Biochemist: The target is a DUF4149 domain-containing protein from Emiliania huxleyi.

Target sequence: MLAIILALPALVVHHNDIAPSNALKLRGGVALDTKTLNTINGLYHVGFGAALYADPNAFADSGASPIKYTADAEGPVGAFTSRAFGAMMLALSSAAYFDPESTGVLKAFAIAEALFTPILVKNIQDGEPAFKKKMWIFQSFVHIPLAALMLFKAFK

Starting minibinder: SRETSESLIRIAISLASRGFSSFLRSARLRRAAEESDGEDREELKEAASKASSGFFFDFFGFRVLLLPALIRDFRD

A model of the two together, with the target as the first chain:
Amino acid sequence: MLAIILALPALVVHHNDIAPSNALKLRGGVALDTKTLNTINGLYHVGFGAALYADPNAFADSGASPIKYTADAEGPVGAFTSRAFGAMMLALSSAAYFDPESTGVLKAFAIAEALFTPILVKNIQDGEPAFKKKMWIFQSFVHIPLAALMLFKAFK
Amino acid sequence: SRETSESLIRIAISLASRGFSSFLRSARLRRAAEESDGEDREELKEAASKASSGFFFDFFGFRVLLLPALIRDFRD
């Protein structure tokens, strides 16, 4: 399991290899394109997905994690929930791996970010002891604008 | 004029490499803590927590990386 988890980000980067070309240099730059967005979003989902799948407690004790309460992940239902969430993130990232230029994959990433927005708000409202309220507020300043911009980019 | 996509990918590779090293270190430290008692166990748990935080910040960095790039893209 750990060997597979270690290999996934390397496989995504290698498969989606993006390198400058002389044609790009002659044209003065590279616009932010679908392949780049799918690669970076794919890496995000592989990383967190692999961690949640392999080790439900990976973030529970982390000072940086916005989830403070480890008991939700330590019981059988909490562990199932963490692994199931990780599995879905890995499945989504695999779509980016197999079809990195797909606008359908970009739309899926944008929808996933948008669907997490009400979850982030609910977690801020619930707060302690389960959630580190200040950390969730900090992260929402990144996630919520990102959701809006990703939706606009994906569905323009 | 700077090539935005190539810079983002280089940073992403760096973050992914560091993040997976931190994840592995955290997993090893948690396992070692399970085999330890008293003050040694607590010291290993704290080290695992720091390594897990490193992983979290490296992979959360992908979101931080994307946000300003998308803002710039929309201003064009």

Structural biologist: Every structure and binding outcome here comes from computation rather than measurement.

Biochemist: In the first trial, are valine in place of Phe20 and tyrosine in place of Phe59 likely to make the binder stickier toward the target?

Structural biologist: No, predicted binding is about unchanged, so the starting sequence remains the working design. On the binder's first helix, the smaller valine keeps target Pro9 but loses Ile5, Leu6 and Gly47. On the second helix, tyrosine still lies against target Gly47 and Phe48 and adds Tyr44. Both changes may be harmless, or they may cancel.

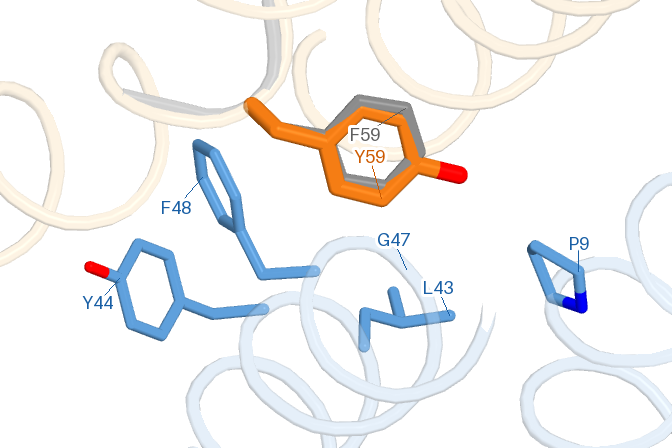
Tyrosine (orange) in place of binder Phe59 (gray), with target residues including Tyr44, Gly47 and Phe48 in blue. Each close-up shows one of several predicted models, with close polar atoms joined by dashes; a bond that most other predictions lack is treated as absent in the text.

Biochemist: Is the binder with phenylalanine in place of Arg63 and glutamate in place of Asp73 going to bind worse?

Structural biologist: No, it is predicted to bind about equally, and neither second-helix replacement is kept. Phenylalanine gives up arginine's hydrogen bond to target Asn41 and salt bridge with Glu113, but still rests against Tyr44, His143 and Leu146, so those polar links seem dispensable. Glutamate preserves the salt bridge to target Lys153 and touches Ala31 instead of Leu32.

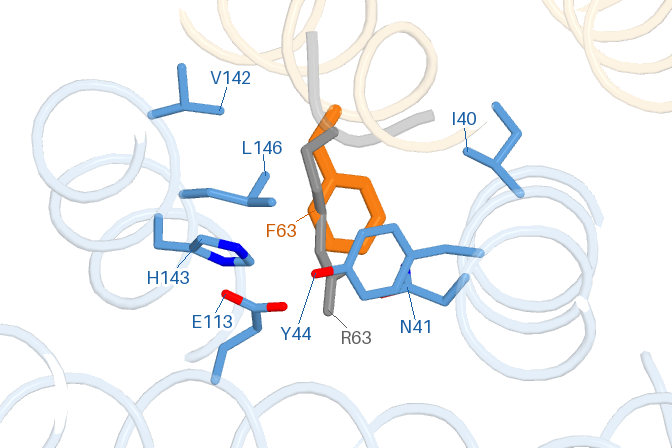
Phenylalanine in place of binder Arg63, with target Asn41, Tyr44, Glu113, His143 and Leu146.

Biochemist: Does isoleucine in place of the binder's Ser5 compromise binding?

Structural biologist: Yes, predicted binding suffers, so serine stays. Near the start of the first helix, it hydrogen-bonds to the backbone of target Ala31. Isoleucine is bulkier and has no hydroxyl, which could explain the loss, but the variant cannot be placed reliably on the target.

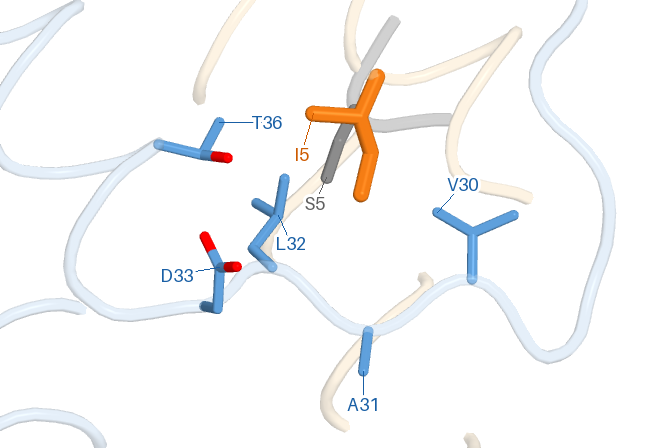
Isoleucine in place of binder Ser5, with target Ala31, Leu32 and Thr36.

Biochemist: Is the variant with leucine in place of Asp73 a poorer binder than the working design?

Structural biologist: Yes, it is modelled as poorer and is dropped. Aspartate touches target Leu32 and pairs with Lys153. The variant has no trustworthy bound structure, but since glutamate is tolerated alongside another replacement, I infer that the negative charge matters.

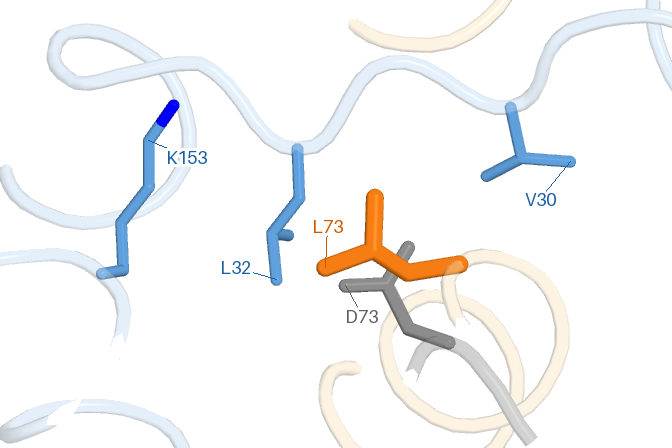
Leucine in place of binder Asp73, with target Val30, Leu32 and Lys153.

Biochemist: How would you characterise the binder with lysine in place of Glu3 and glutamine in place of Arg63?

Structural biologist: Its computed binding is essentially unchanged, and neither replacement is adopted. Position 3, on the first helix, makes no lasting target contact with either charge. Glutamine stays against target Tyr44, His143 and Leu146, loses the hydrogen bond to Asn41, and meets Glu113 through a hydrogen bond instead of a salt bridge.

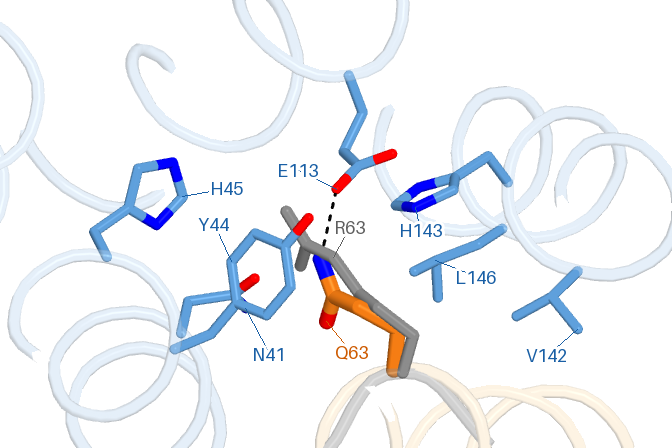
Glutamine in place of binder Arg63, with target Tyr44, Glu113, His143 and Leu146.

Biochemist: Rate tyrosine in place of binder Ser5, with histidine in place of Ser53, as positive, negative or null for affinity.

Structural biologist: Negative, by prediction, so both serines stay. Ser5 hydrogen-bonds to target Ala31, while Ser53, on the second helix, bonds to target Ser62 and the backbone of Gly63 and Ala64. Rings may fit poorly against these loops, but with no dependable model of the complex and both changes made together, I cannot apportion blame.

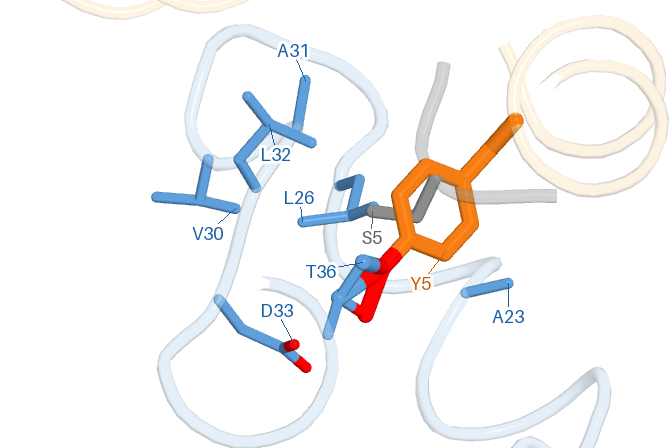
Tyrosine in place of binder Ser5, with target Val30, Ala31, Leu32 and Thr36.

Biochemist: Are methionine in place of Phe59 and glutamate in place of Arg63 likely to make the binder stickier?

Structural biologist: Yes, it is predicted to be stickier, and both enter the working design. Methionine covers target Gly47 and Phe48 as the ring does, and its flexibility may give an easier fit. Glutamate exchanges arginine's links to target Asn41 and Glu113 for hydrogen bonds to Tyr44 and His143, though it sits near the like charge of Glu113. This trial cannot credit either replacement alone.

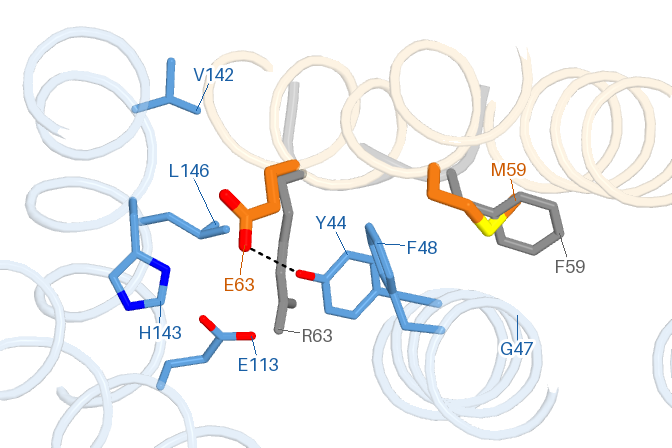
Methionine in place of binder Phe59 and glutamate in place of Arg63, with target Tyr44, Gly47, Phe48, Glu113 and His143.

Biochemist: Is the binder with phenylalanine in place of Ser52 going to bind worse?

Structural biologist: No, better in the prediction, and it is carried forward. This second-helix serine hydrogen-bonds to the backbone of target Ala58, whereas the ring lies against target Ala58 and Phe59. Burying that nonpolar surface plausibly outweighs the lost bond, even though binder Ser49 also loses its bond to the backbone of target Asp61.

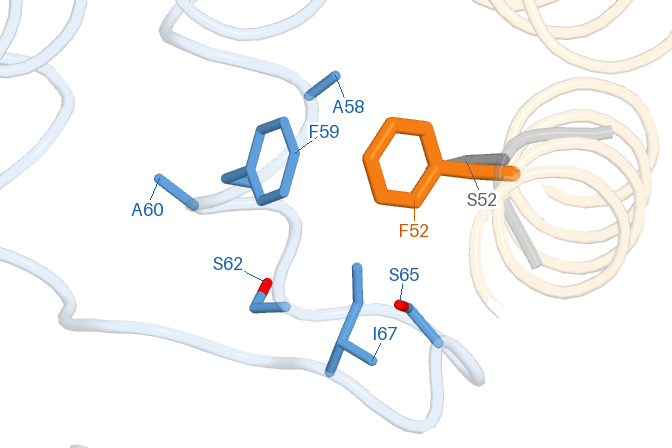
Phenylalanine in place of binder Ser52, with target Ala58, Phe59 and Ser62.

Biochemist: Do glutamate in place of binder Leu70 and tyrosine in place of Phe74 compromise binding relative to the working design?

Structural biologist: Yes, predicted binding is far worse, and both are discarded. Late in the second helix, Leu70 nestles among target Leu32, Leu37, Leu149, Met150 and Lys153; glutamate loses Leu37 and Met150. Tyrosine holds none of phenylalanine's contacts with target Leu149, Phe152 and Lys153, and the binder shifts position. A charge in a greasy pocket is a likely cost, though the tyrosine may contribute.

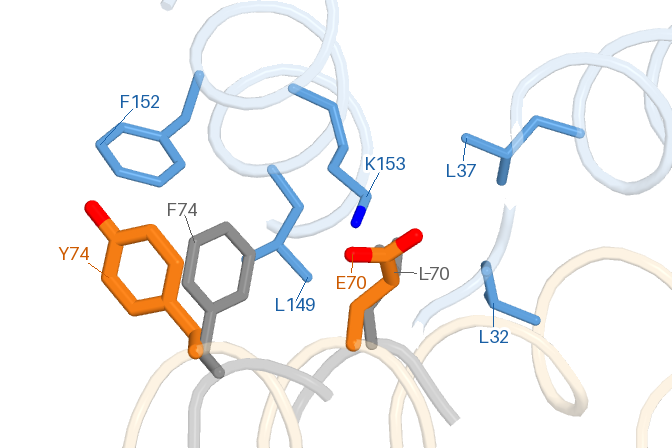
Glutamate in place of binder Leu70 and tyrosine in place of Phe74, with the old binder overlaid on the new pose beside target Leu32, Leu37, Leu149, Phe152 and Lys153.

Biochemist: Does glutamate in place of Arg10 make a poorer binder?

Structural biologist: No, a roughly equivalent one as modelled, and arginine stays. Neither side chain at this first-helix position engages the target consistently, which probably explains why reversing the charge matters so little.

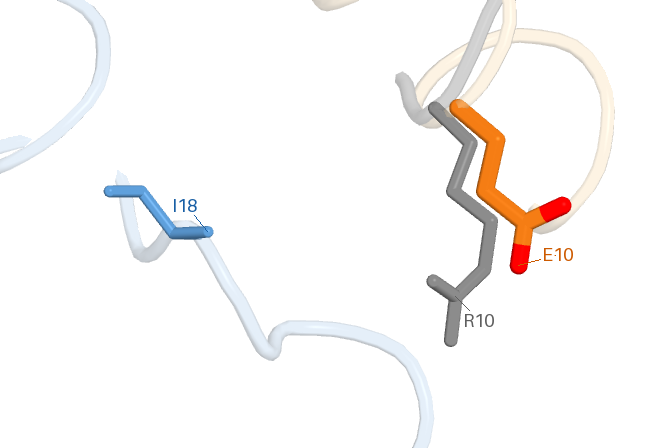
Glutamate in place of binder Arg10, with target Ile18.

Biochemist: Characterise the outcome of putting arginine back in place of the binder's Glu63.

Structural biologist: Predicted binding is about unchanged, so glutamate remains. Arginine regains the hydrogen bond to target Asn41 and the salt bridge with Glu113, while the bonds to Tyr44 and His143 go. This hints that binder Met59 accounts for the earlier joint gain, although Phe52 is now present too.

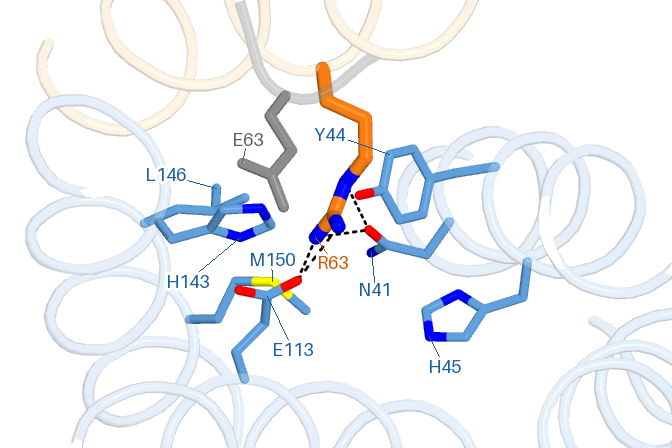
Arginine in place of binder Glu63, with target Asn41, Tyr44, Glu113 and His143.

Biochemist: Is isoleucine in place of binder Phe20 positive, negative or null for affinity?

Structural biologist: Null is the prediction, and it is not kept. In the working design the ring touches only target Leu6, and isoleucine finds no stable partner. That first-helix contact seems to contribute little.

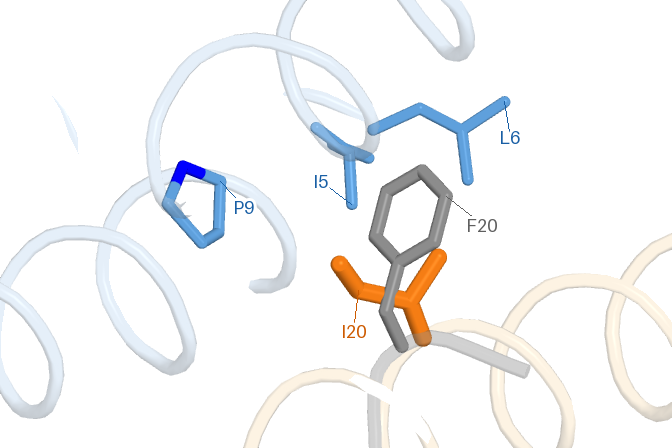
Isoleucine in place of binder Phe20, with target Ile5, Leu6 and Pro9.

Biochemist: Are isoleucine in place of Phe56 and alanine in place of Leu70 likely to make the binder stickier?

Structural biologist: No, it is expected to be less sticky, so the working design stands. In the middle of the second helix, isoleucine keeps target Phe48 but trades Ile67 and Gln139 for target Phe59 and Pro66. Alanine reaches only target Leu149 in the pocket that leucine fills. Binder Glu63 also loses its hold on target Tyr44. An underfilled pocket is a reasonable explanation, but neither replacement is tested alone.

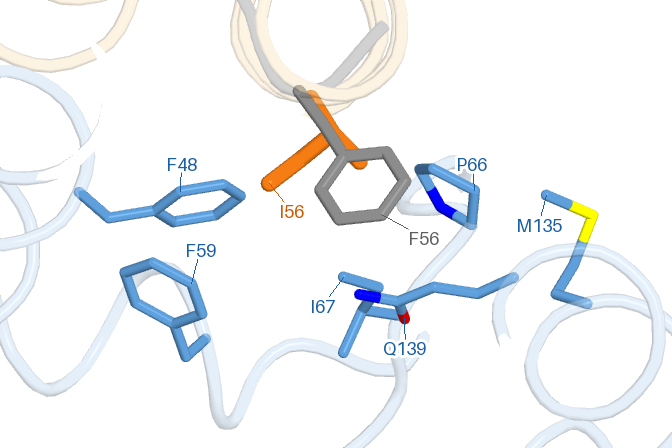
Isoleucine in place of binder Phe56, with target Phe48, Phe59, Pro66, Ile67 and Gln139.

Biochemist: Is the binder with lysine in place of Glu63 going to bind worse?

Structural biologist: No, about equally as computed, and glutamate is retained. Lysine swaps the hydrogen bonds to target Tyr44 and His143 for one to Asn41 and a salt bridge with Glu113. Every side chain tried here contacts target Tyr44, so occupying that surface may matter more than charge.

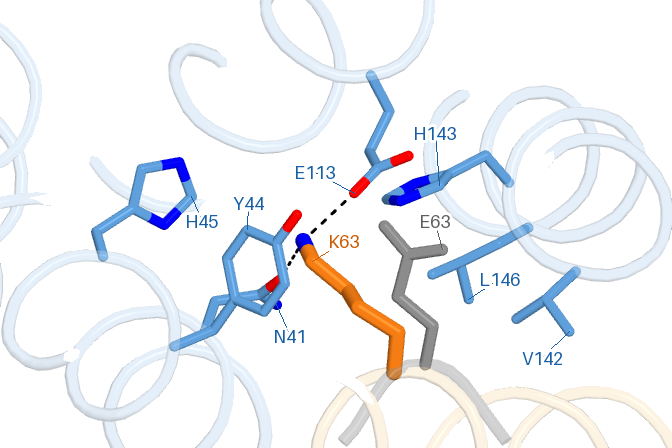
Lysine in place of binder Glu63, with target Asn41, Tyr44, Glu113 and His143.

Biochemist: Does aspartate in place of the binder's Ser53 compromise binding?

Structural biologist: No, it is a predicted improvement and joins the working design. With binder Phe52 present, the serine only rests against target Pro66, without its original hydrogen bonds. Aspartate restores the bonds to target Ser62 and the backbone of Gly63 and Ala64, and binder Ser49 regains target Asp61. A carboxylate accepts hydrogen bonds well from hydroxyls and backbone amides, which probably suits this loop.

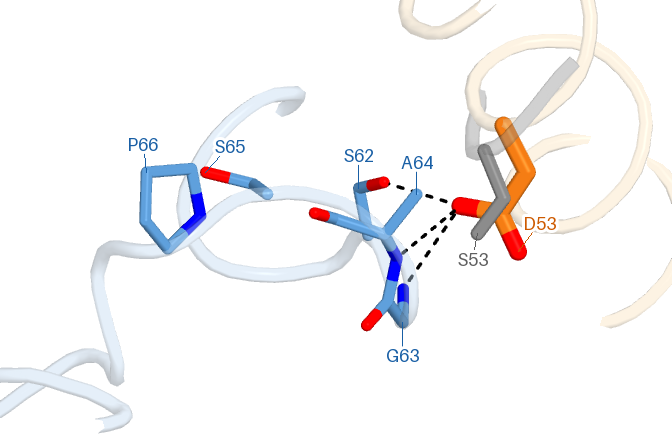
Aspartate in place of binder Ser53, with the target loop from Ser62 to Pro66.

Biochemist: Is the variant with isoleucine in place of Leu66 a poorer binder than the working design?

Structural biologist: Yes, it is predicted to be poorer, so leucine stays. Both side chains meet target Ile40 from the second helix, and isoleucine adds Leu146, so the contacts do not explain the loss. Branching close to the backbone may suit the helix less well, but that is conjecture.

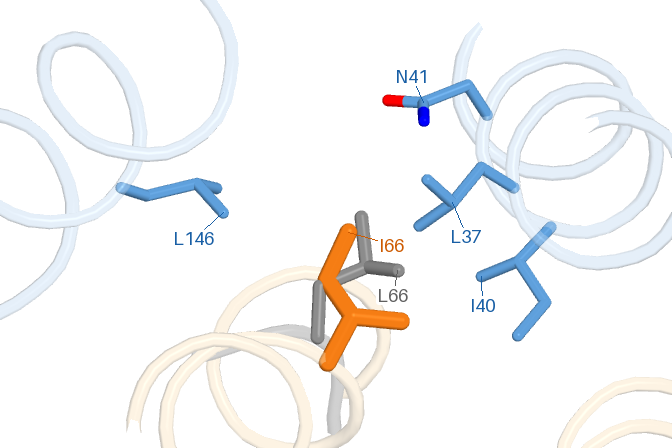
Isoleucine in place of binder Leu66, with the old binder overlaid on the new pose beside target Leu37, Ile40, Asn41 and Leu146.

Biochemist: How would you characterise the binder with leucine in place of Ser17 and isoleucine in place of Phe20?

Structural biologist: Its modelled binding is about unchanged, and neither is adopted. Position 17, on the first helix, has no persistent target contact before or after. Isoleucine loses the ring's contacts with target Leu6 and Pro9, again at little apparent cost.

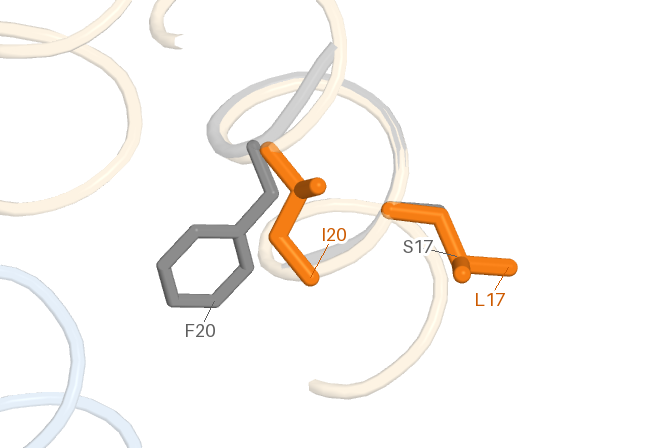
Leucine in place of binder Ser17 and isoleucine in place of Phe20, with the old binder overlaid on the new pose and no target residue near enough to draw.

Biochemist: Which design comes out best overall?

Structural biologist: The one carrying Phe52, Asp53, Met59 and Glu63. It is predicted to bind far better than the start, with a confidently modelled interface.

Final sequence: SRETSESLIRIAISLASRGFSSFLRSARLRRAAEESDGEDREELKEAASKAFDGFFFDMFGFEVLLLPALIRDFRD

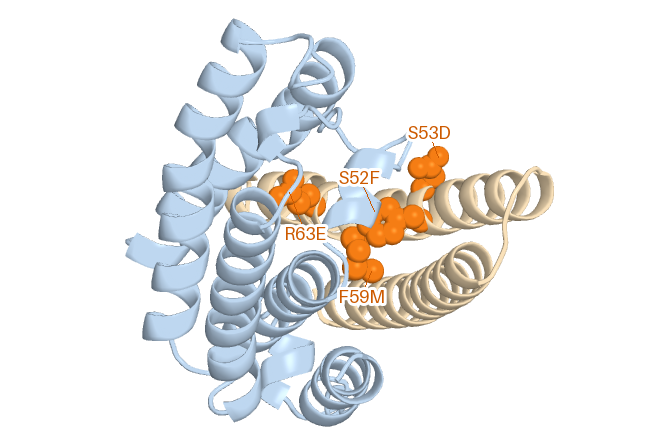
The whole final complex, with the target pale blue, the binder pale orange and side chains that differ from the start as orange spheres.

Biochemist: What does this target want from a binder?

Structural biologist: The predictions favor a largely hydrophobic second helix. Binder Phe52 supplies a ring against target Ala58 and Phe59, while binder Phe55, Phe56 and Met59 gather around target Phe48. Leucine is preferred to isoleucine at binder position 66, beside target Ile40, and binder Leu70 fills the pocket lined by target Leu32, Leu37, Leu149 and Met150.

They also favor short polar side chains around that core: the binder's Ser5 at target Ala31, its Asp53 at the target loop from Ser62 to Ala64, and an acid at its position 73 facing target Lys153. Binder position 63 accepts either charge or none, and positions 3, 10, 17 and 20 seem tolerant of the replacements tried.

They disfavor bulk at binder position 5 and leucine at 73. Charging or shrinking Leu70 also looks best avoided, as do histidine at 53, isoleucine at 56 and tyrosine at 74, though those warnings rest only on paired replacements.